Designing a nanobody against a Sulfitobacter DUF1127 protein

The starting design is a 123-residue nanobody that sits, mainly through its CDR3 loop, against a largely helical surface of the DUF1127 domain-containing protein from Sulfitobacter sp. SK012.

Starting design: QVQLQESGGGLVQAGGSLRLSCTTSGLTSSIKSMSWFRQAPGEEREFVGAIYTSSGSTDYADSVKGRFTISRDNAKNTFYLQMNSLKTEDTAVYYCAASILSFLPRTRLFKYWGQGTQVTVSS

Target: MAYYNETASWTHSISSRAAAFFDAISLRYRQNRAYNTTLNELAVLNSRELSDLGLHRSELRNVASEAAAKVK

A model of the two together, with the target as the first chain:
Amino acid sequence: MAYYNETASWTHSISSRAAAFFDAISLRYRQNRAYNTTLNELAVLNSRELSDLGLHRSELRNVASEAAAKVK
Amino acid sequence: QVQLQESGGGLVQAGGSLRLSCTTSGLTSSIKSMSWFRQAPGEEREFVGAIYTSSGSTDYADSVKGRFTISRDNAKNTFYLQMNSLKTEDTAVYYCAASILSFLPRTRLFKYWGQGTQVTVSS
């Protein structure tokens, strides 16, 4: 009966899409947390401390974005 | 300043296990993450894994995931790399590195490095 096959396919497709949606939200949250944490940790450093890390203050958002992008 | 010293390297047969240690000293309260890197002759340093000190979360390179485990002992200021199911391609000098950042985008942001310990996996 086609109903049984469609019901199994339909429920699998919906649960897959729901899991993917929550995974995307969870990922966005972890990436935002990585961005803000990195930015805050770098922002408290003075110019000498940043230079010791090979950084200029103008790079901090880029560095924080790189950290966020690596979060899975 | 933070000082790092690796130990526990050696010769081991493929399929075997080995535990590396990284002892930290100096301004250790400033360390937000510890990472293990490795370098085979003629290769660039390769990320192996990291542990984040405040959360205890770990992260691993795909090539070692499921075989290697990073842990720490706060009482001894020591981080460990437990290496199981070793393969000949795991042969390298292993380095520990420390950072003041909780999330790190670039290898060269690890300012503090150990001297390295040799791991050799024979077939």

Numbering runs sequentially along each chain, not by an antibody scheme, and residues belong to the binder unless marked as the target's. Lys32 in CDR1 and Ser102 in CDR3 both engage target Glu41. Elsewhere in CDR3, Ile100, Leu101, Phe103, Pro105 and Leu109 supply nonpolar packing, while Arg106 and Lys111 form salt bridges. All structures and binding outcomes here are computer predictions, not measurements. Each variant is made from the template, the best design so far.

1. Problem: S102R replaces a serine hydrogen-bonded to target Glu41, and F103L a ring lying against target Ala34 and Thr37. Is this variant a weaker or stronger partner for the target? Solution: Far weaker, the prediction says, with no reliable pose. Losing the hydroxyl or the ring could be responsible.

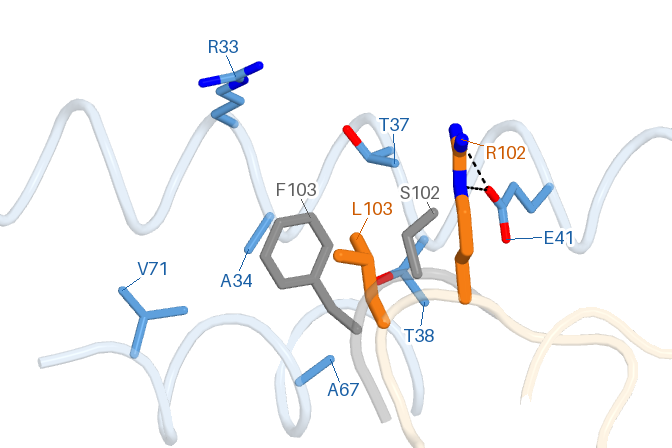
S102R and F103L near target Ala34, Thr37 and Glu41, with old side chains gray, new ones orange and target residues blue. These views use one predicted model apiece and draw its polar contacts as dashes; the text counts only contacts that most of the models share.

2. Problem: K32L removes the charge paired with target Glu41, and K111M replaces a lysine that pairs with target Asp52 and touches target Leu53. Does the variant gain or lose affinity? Solution: It loses much of its predicted affinity and cannot be placed with confidence. Presumably nonpolar side chains are poor partners for these carboxylates.

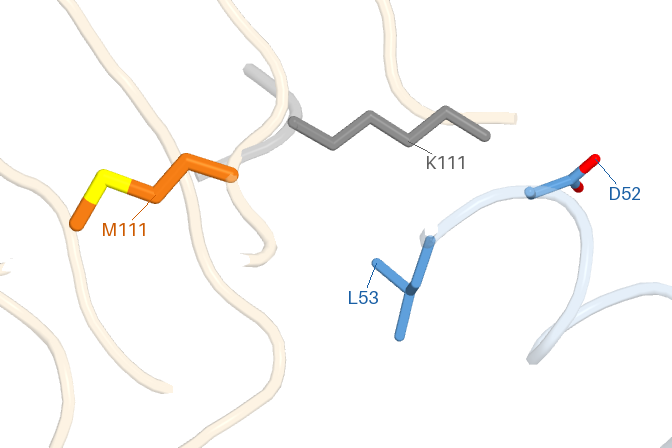
K111M beside target Asp52 and Leu53.

3. Problem: F103W enlarges the ring resting on target Ala34 and Thr37. Is complex formation favoured or disfavoured? Solution: Strongly disfavoured in the model, which finds no convincing pose. The indole may be too bulky to lie against this helix.

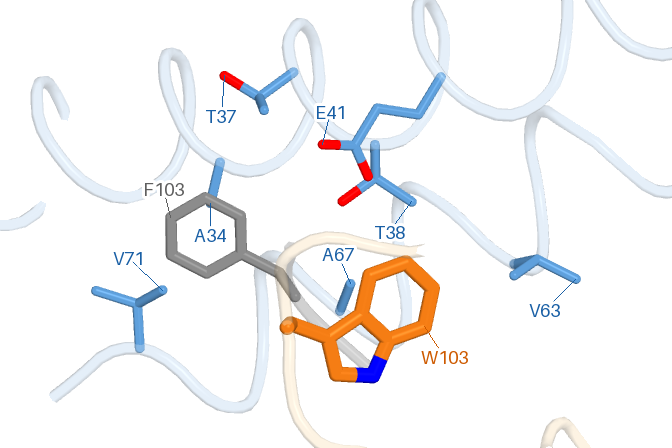
F103W among target Ala34, Thr37 and Thr38.

4. Problem: L104K changes a CDR3 leucine that grazes target Lys70, and K111R changes the lysine at target Asp52 and Leu53. Is the variant a weaker or stronger partner? Solution: Much weaker, by prediction, and its placement is uncertain. Repulsion between Lys104 and target Lys70 is plausible, though the arginine may contribute.

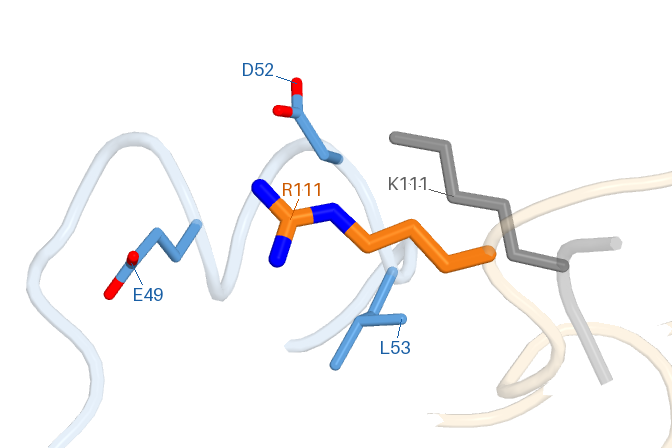
K111R near target Glu49, Asp52 and Leu53.

5. Problem: L101K alters the leucine against target Leu42, and R106N the arginine paired with target Glu66. Explain whether affinity is gained or lost. Solution: Predicted affinity falls sharply, and no dependable pose emerges. Placing a charge on a nonpolar patch and giving up a salt bridge could both be costly.

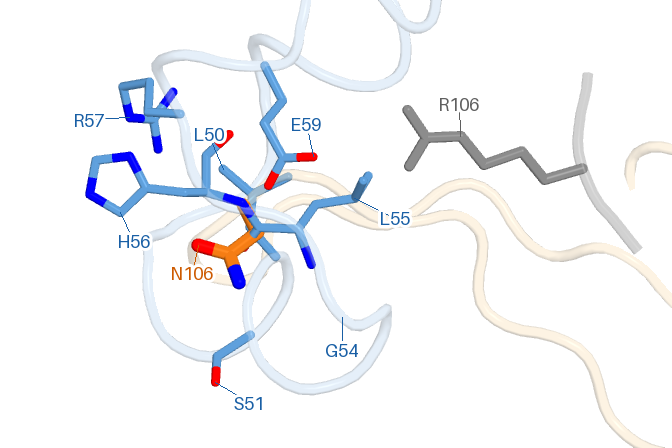
R106N, overlaid on the template's pose, near target Leu55, Arg57 and Glu59.

6. Problem: K32Q neutralises the lysine at target Glu41, and I100M replaces the isoleucine against target Leu45. Is complex formation favoured or disfavoured? Solution: Heavily disfavoured, as computed, with no settled arrangement. The lost charge or the lost branched shape might explain it.

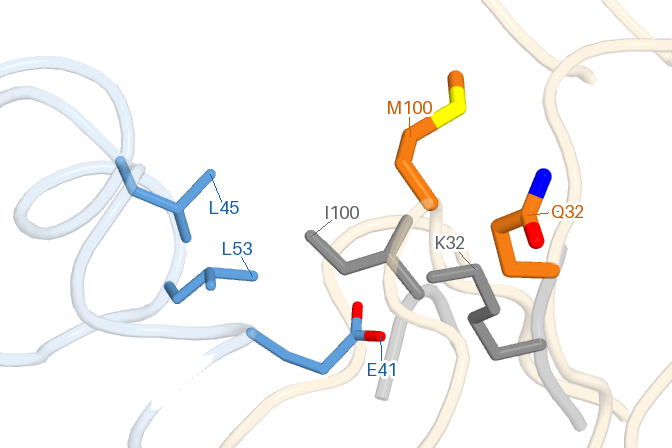
K32Q and I100M with target Glu41, Leu45 and Leu53.

7. Problem: L104E changes the leucine skimming target Lys70. P105Y replaces a proline that rests on target Val63 and Ala67 and makes a backbone hydrogen bond to target Lys70. Is the variant a weaker or stronger partner? Solution: Weaker, the model suggests, without a trustworthy pose. Tyrosine may crowd the helix, or glutamate may suit its nonpolar face poorly.

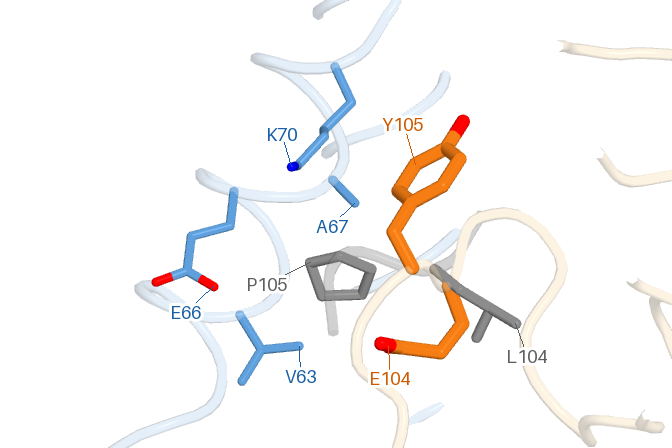
L104E and P105Y beside target Val63, Glu66, Ala67 and Lys70.

8. Problem: K32R exchanges the lysine paired with target Glu41 for another cation. Does the variant gain or lose affinity? Solution: It loses predicted affinity. Arg32 keeps the salt bridge and adds packing against target Glu41, as Arg106 does against target Glu66, so the contacts do not explain the loss.

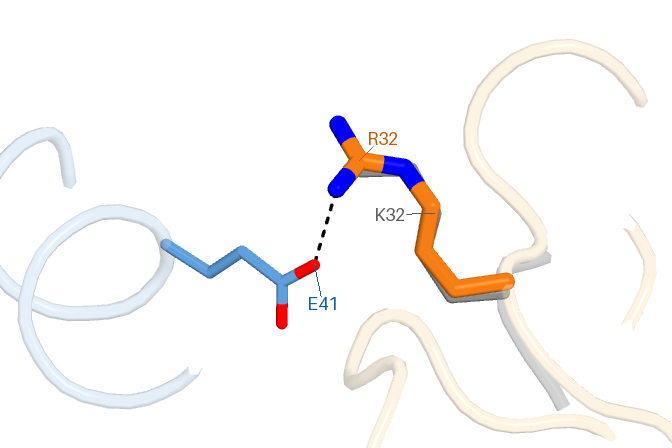
K32R beside target Glu41.

9. Problem: Y52R changes a CDR2 residue with no lasting target contact, and S102T adds a methyl to the serine bonded to target Glu41. Is complex formation favoured or disfavoured? Solution: Favoured in the prediction, and both mutations enter the template. Thr102 keeps the hydrogen bonds and reaches target Thr37, Arg52 makes no steady contact, and Lys32 loses its salt bridge. The added packing may help, but neither mutation is tested alone.

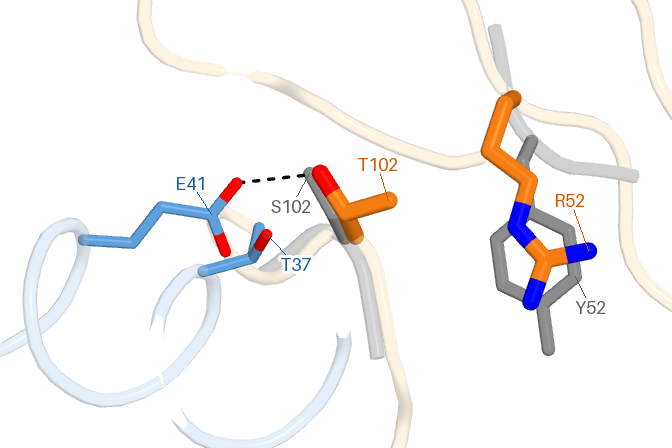
Y52R and S102T, with target Thr37 and Glu41.

10. Problem: P105M replaces the proline now against target Val63, Glu66 and Ala67, and R108K changes a CDR3 residue brushing target Leu53. Is the variant a weaker or stronger partner? Solution: Stronger, as modelled, so both are kept. Met105 has no steady contact, Lys108 remains marginal, and Leu109 gains packing against target Leu53. The loop may have shifted helpfully, though the contacts give no clear reason.

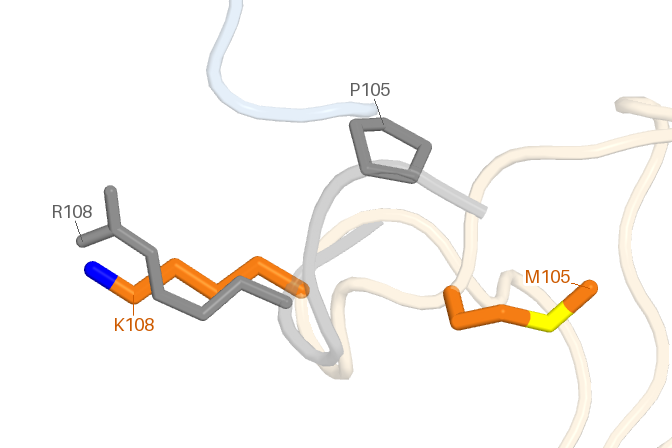
P105M and R108K, with the old binder overlaid on the new pose and no target residue near enough to draw.

11. Problem: T102I removes the hydroxyl bonded to target Glu41, and K108N neutralises the lysine just reaching target Leu53. Explain whether affinity is gained or lost. Solution: Much predicted affinity is lost, along with any reliable pose. Isoleucine is branched like threonine but its side chain cannot hydrogen-bond, a likely cause, although Asn108 could share the blame.

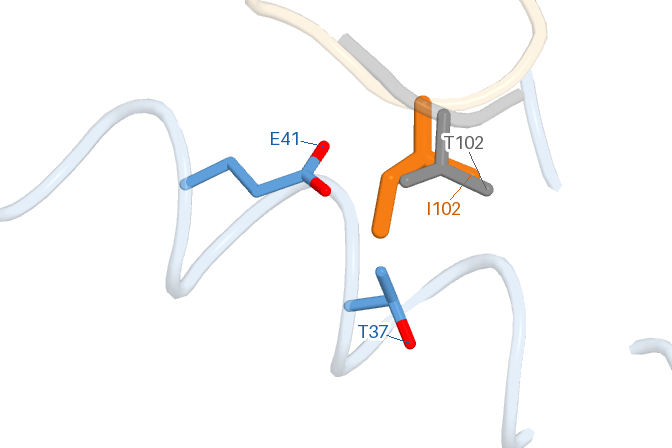
T102I, overlaid on the template's pose, near target Thr37 and Glu41.

12. Problem: L104F replaces a leucine that now lies on target Val63 and Ala67. Is complex formation favoured or disfavoured? Solution: Neither; predicted formation is about the same, and the template stands. Phe104 only grazes target Ala67, suggesting that the leucine's packing here is not essential.

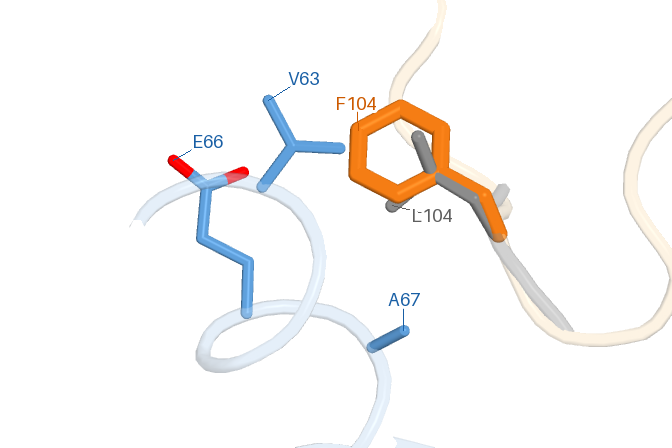
L104F near target Val63, Glu66 and Ala67.

13. Problem: T53W in CDR2 and M105V in CDR3 both replace residues lacking steady target contact. Is the variant a weaker or stronger partner? Solution: Stronger, by prediction, and it becomes the template. Val105 meets target Val63, Glu66 and Ala67, Leu104 settles against target Lys70, and Trp53 finds no lasting contact. Compact valine may fit the helix better, but an indirect effect of Trp53 is possible.

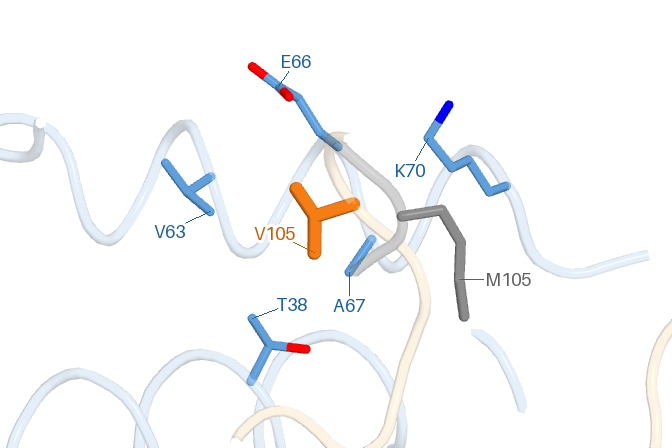
M105V among target Val63, Glu66, Ala67 and Lys70.

14. Problem: L104F changes the leucine on target Lys70, and L109F the one on target Leu53 and Leu55. Does the variant gain or lose affinity? Solution: Neither; predicted affinity is roughly conserved, and the template is unchanged. Both rings keep those contacts, Phe109 adds target Val63, and Lys108 hydrogen-bonds to the backbone of target Leu53. Ile100 loses its packing against target Leu45, perhaps cancelling the gains.

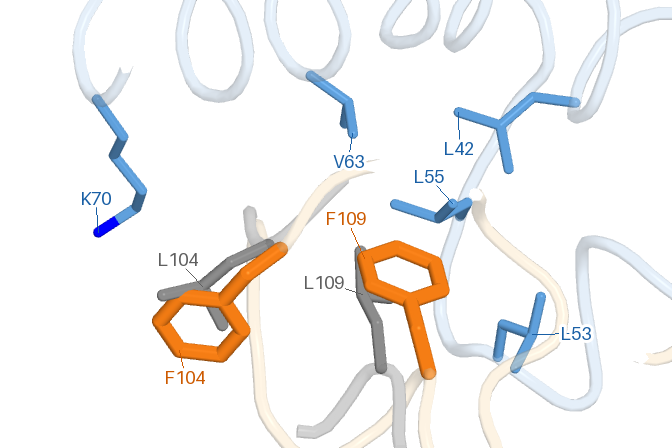
L104F and L109F with target Leu53, Leu55, Val63 and Lys70.

15. Problem: L101F puts a ring in place of the leucine against target Leu42. Is complex formation favoured or disfavoured? Solution: Favoured, as computed, and the mutation is kept. Phe101 covers target Glu41 as well as Leu42. Arg106 gains packing against target Glu66 and Lys111 against target Leu53, while Val105 leaves target Val63 and Ala67. The broader side chain probably fills this site better.

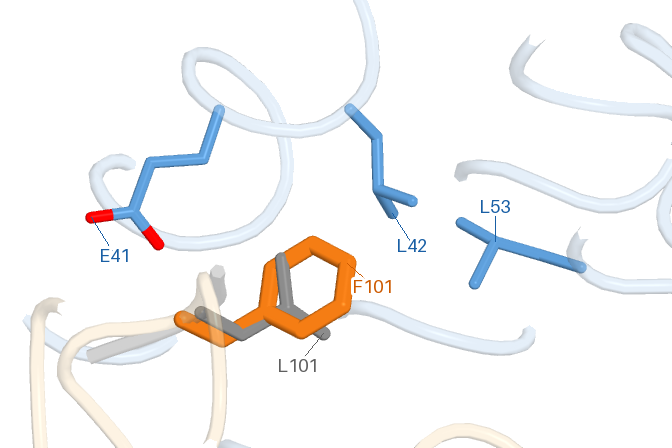
L101F beside target Glu41, Leu42 and Leu53.

16. Problem: T102F replaces the threonine that touches target Thr37 and hydrogen-bonds to target Glu41. Is the variant a weaker or stronger partner? Solution: Far weaker in the model, with no credible pose. The ring has no hydroxyl and is probably too large.

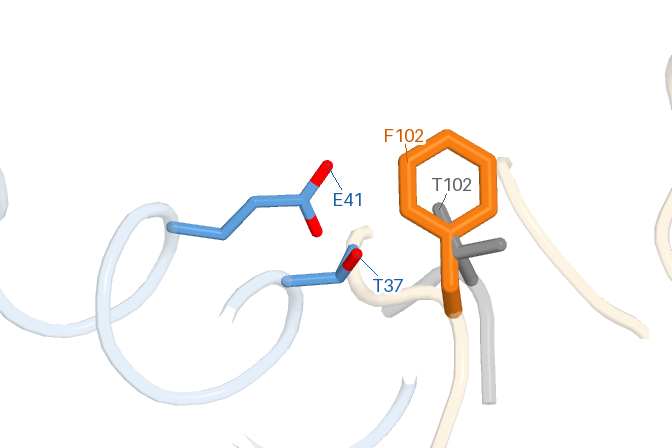
T102F near target Thr37 and Glu41.

17. Problem: F101V shrinks the residue on target Glu41 and Leu42, and T102G removes the side chain at target Thr37 and Glu41. Explain whether affinity is gained or lost. Solution: Predicted affinity drops steeply, and the pose is unresolved. The pair likely strips away both packing and hydrogen bonding, and glycine may loosen the loop.

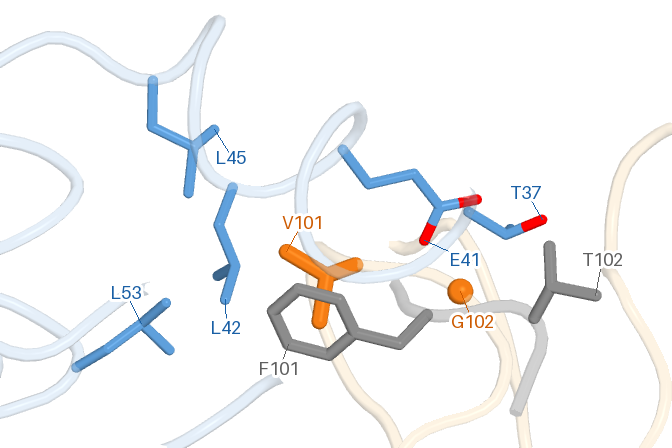
F101V and T102G with target Thr37, Glu41 and Leu42.

18. Problem: F101L replaces the ring on target Glu41 and Leu42, and K111Q the lysine against target Leu53. Is complex formation favoured or disfavoured? Solution: Disfavoured, by prediction. Leu101 touches only target Leu42, while Gln111 still meets target Leu53. Val105 regains target Val63 and Ala67, and Arg106 loses its packing against target Glu66. This largely reverses variant 15, which points to the missing ring, though the lost charge may also matter.

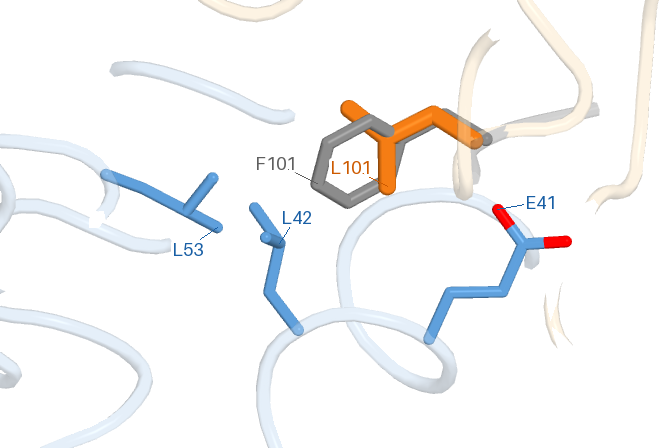
F101L beside target Glu41, Leu42 and Leu53.

The best design is variant 15, which carries Y52R, T53W, L101F, S102T, P105V and R108K and is predicted to bind far better than the start.

Final design: QVQLQESGGGLVQAGGSLRLSCTTSGLTSSIKSMSWFRQAPGEEREFVGAIRWSSGSTDYADSVKGRFTISRDNAKNTFYLQMNSLKTEDTAVYYCAASIFTFLVRTKLFKYWGQGTQVTVSS

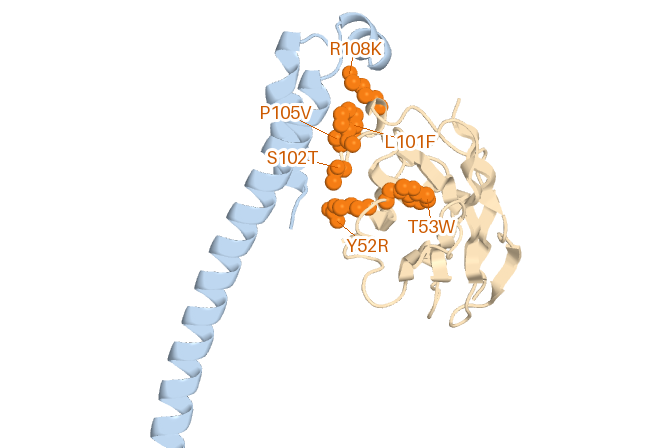
The final complex, with the target pale blue, the binder pale orange and side chains that differ from the start as orange spheres.

In this confidently modelled interface, positions 101 to 103 grip the target helix from Ala34 to Leu42. The predictions favour phenylalanine over leucine at 101, a small hydroxyl-bearing residue at 102 for target Glu41, and phenylalanine over tryptophan at 103. Around them, Leu104 rests on target Lys70, Leu109 on target Leu53 and Leu55, and Lys111 on target Leu53. Phenylalanine is tolerated at 104 and 109 without evident benefit. Salt bridges join Lys32 to target Glu41, Arg106 to target Glu59 and Glu66, and framework Asp62 to target Lys72.

The predictions argue against bulk or loss of the hydroxyl at 102, and against arginine at 32. Less certainly, since these mutations come only in pairs, they also discourage charges at 101 and 104 and neutral replacements at 32, 106 and 111.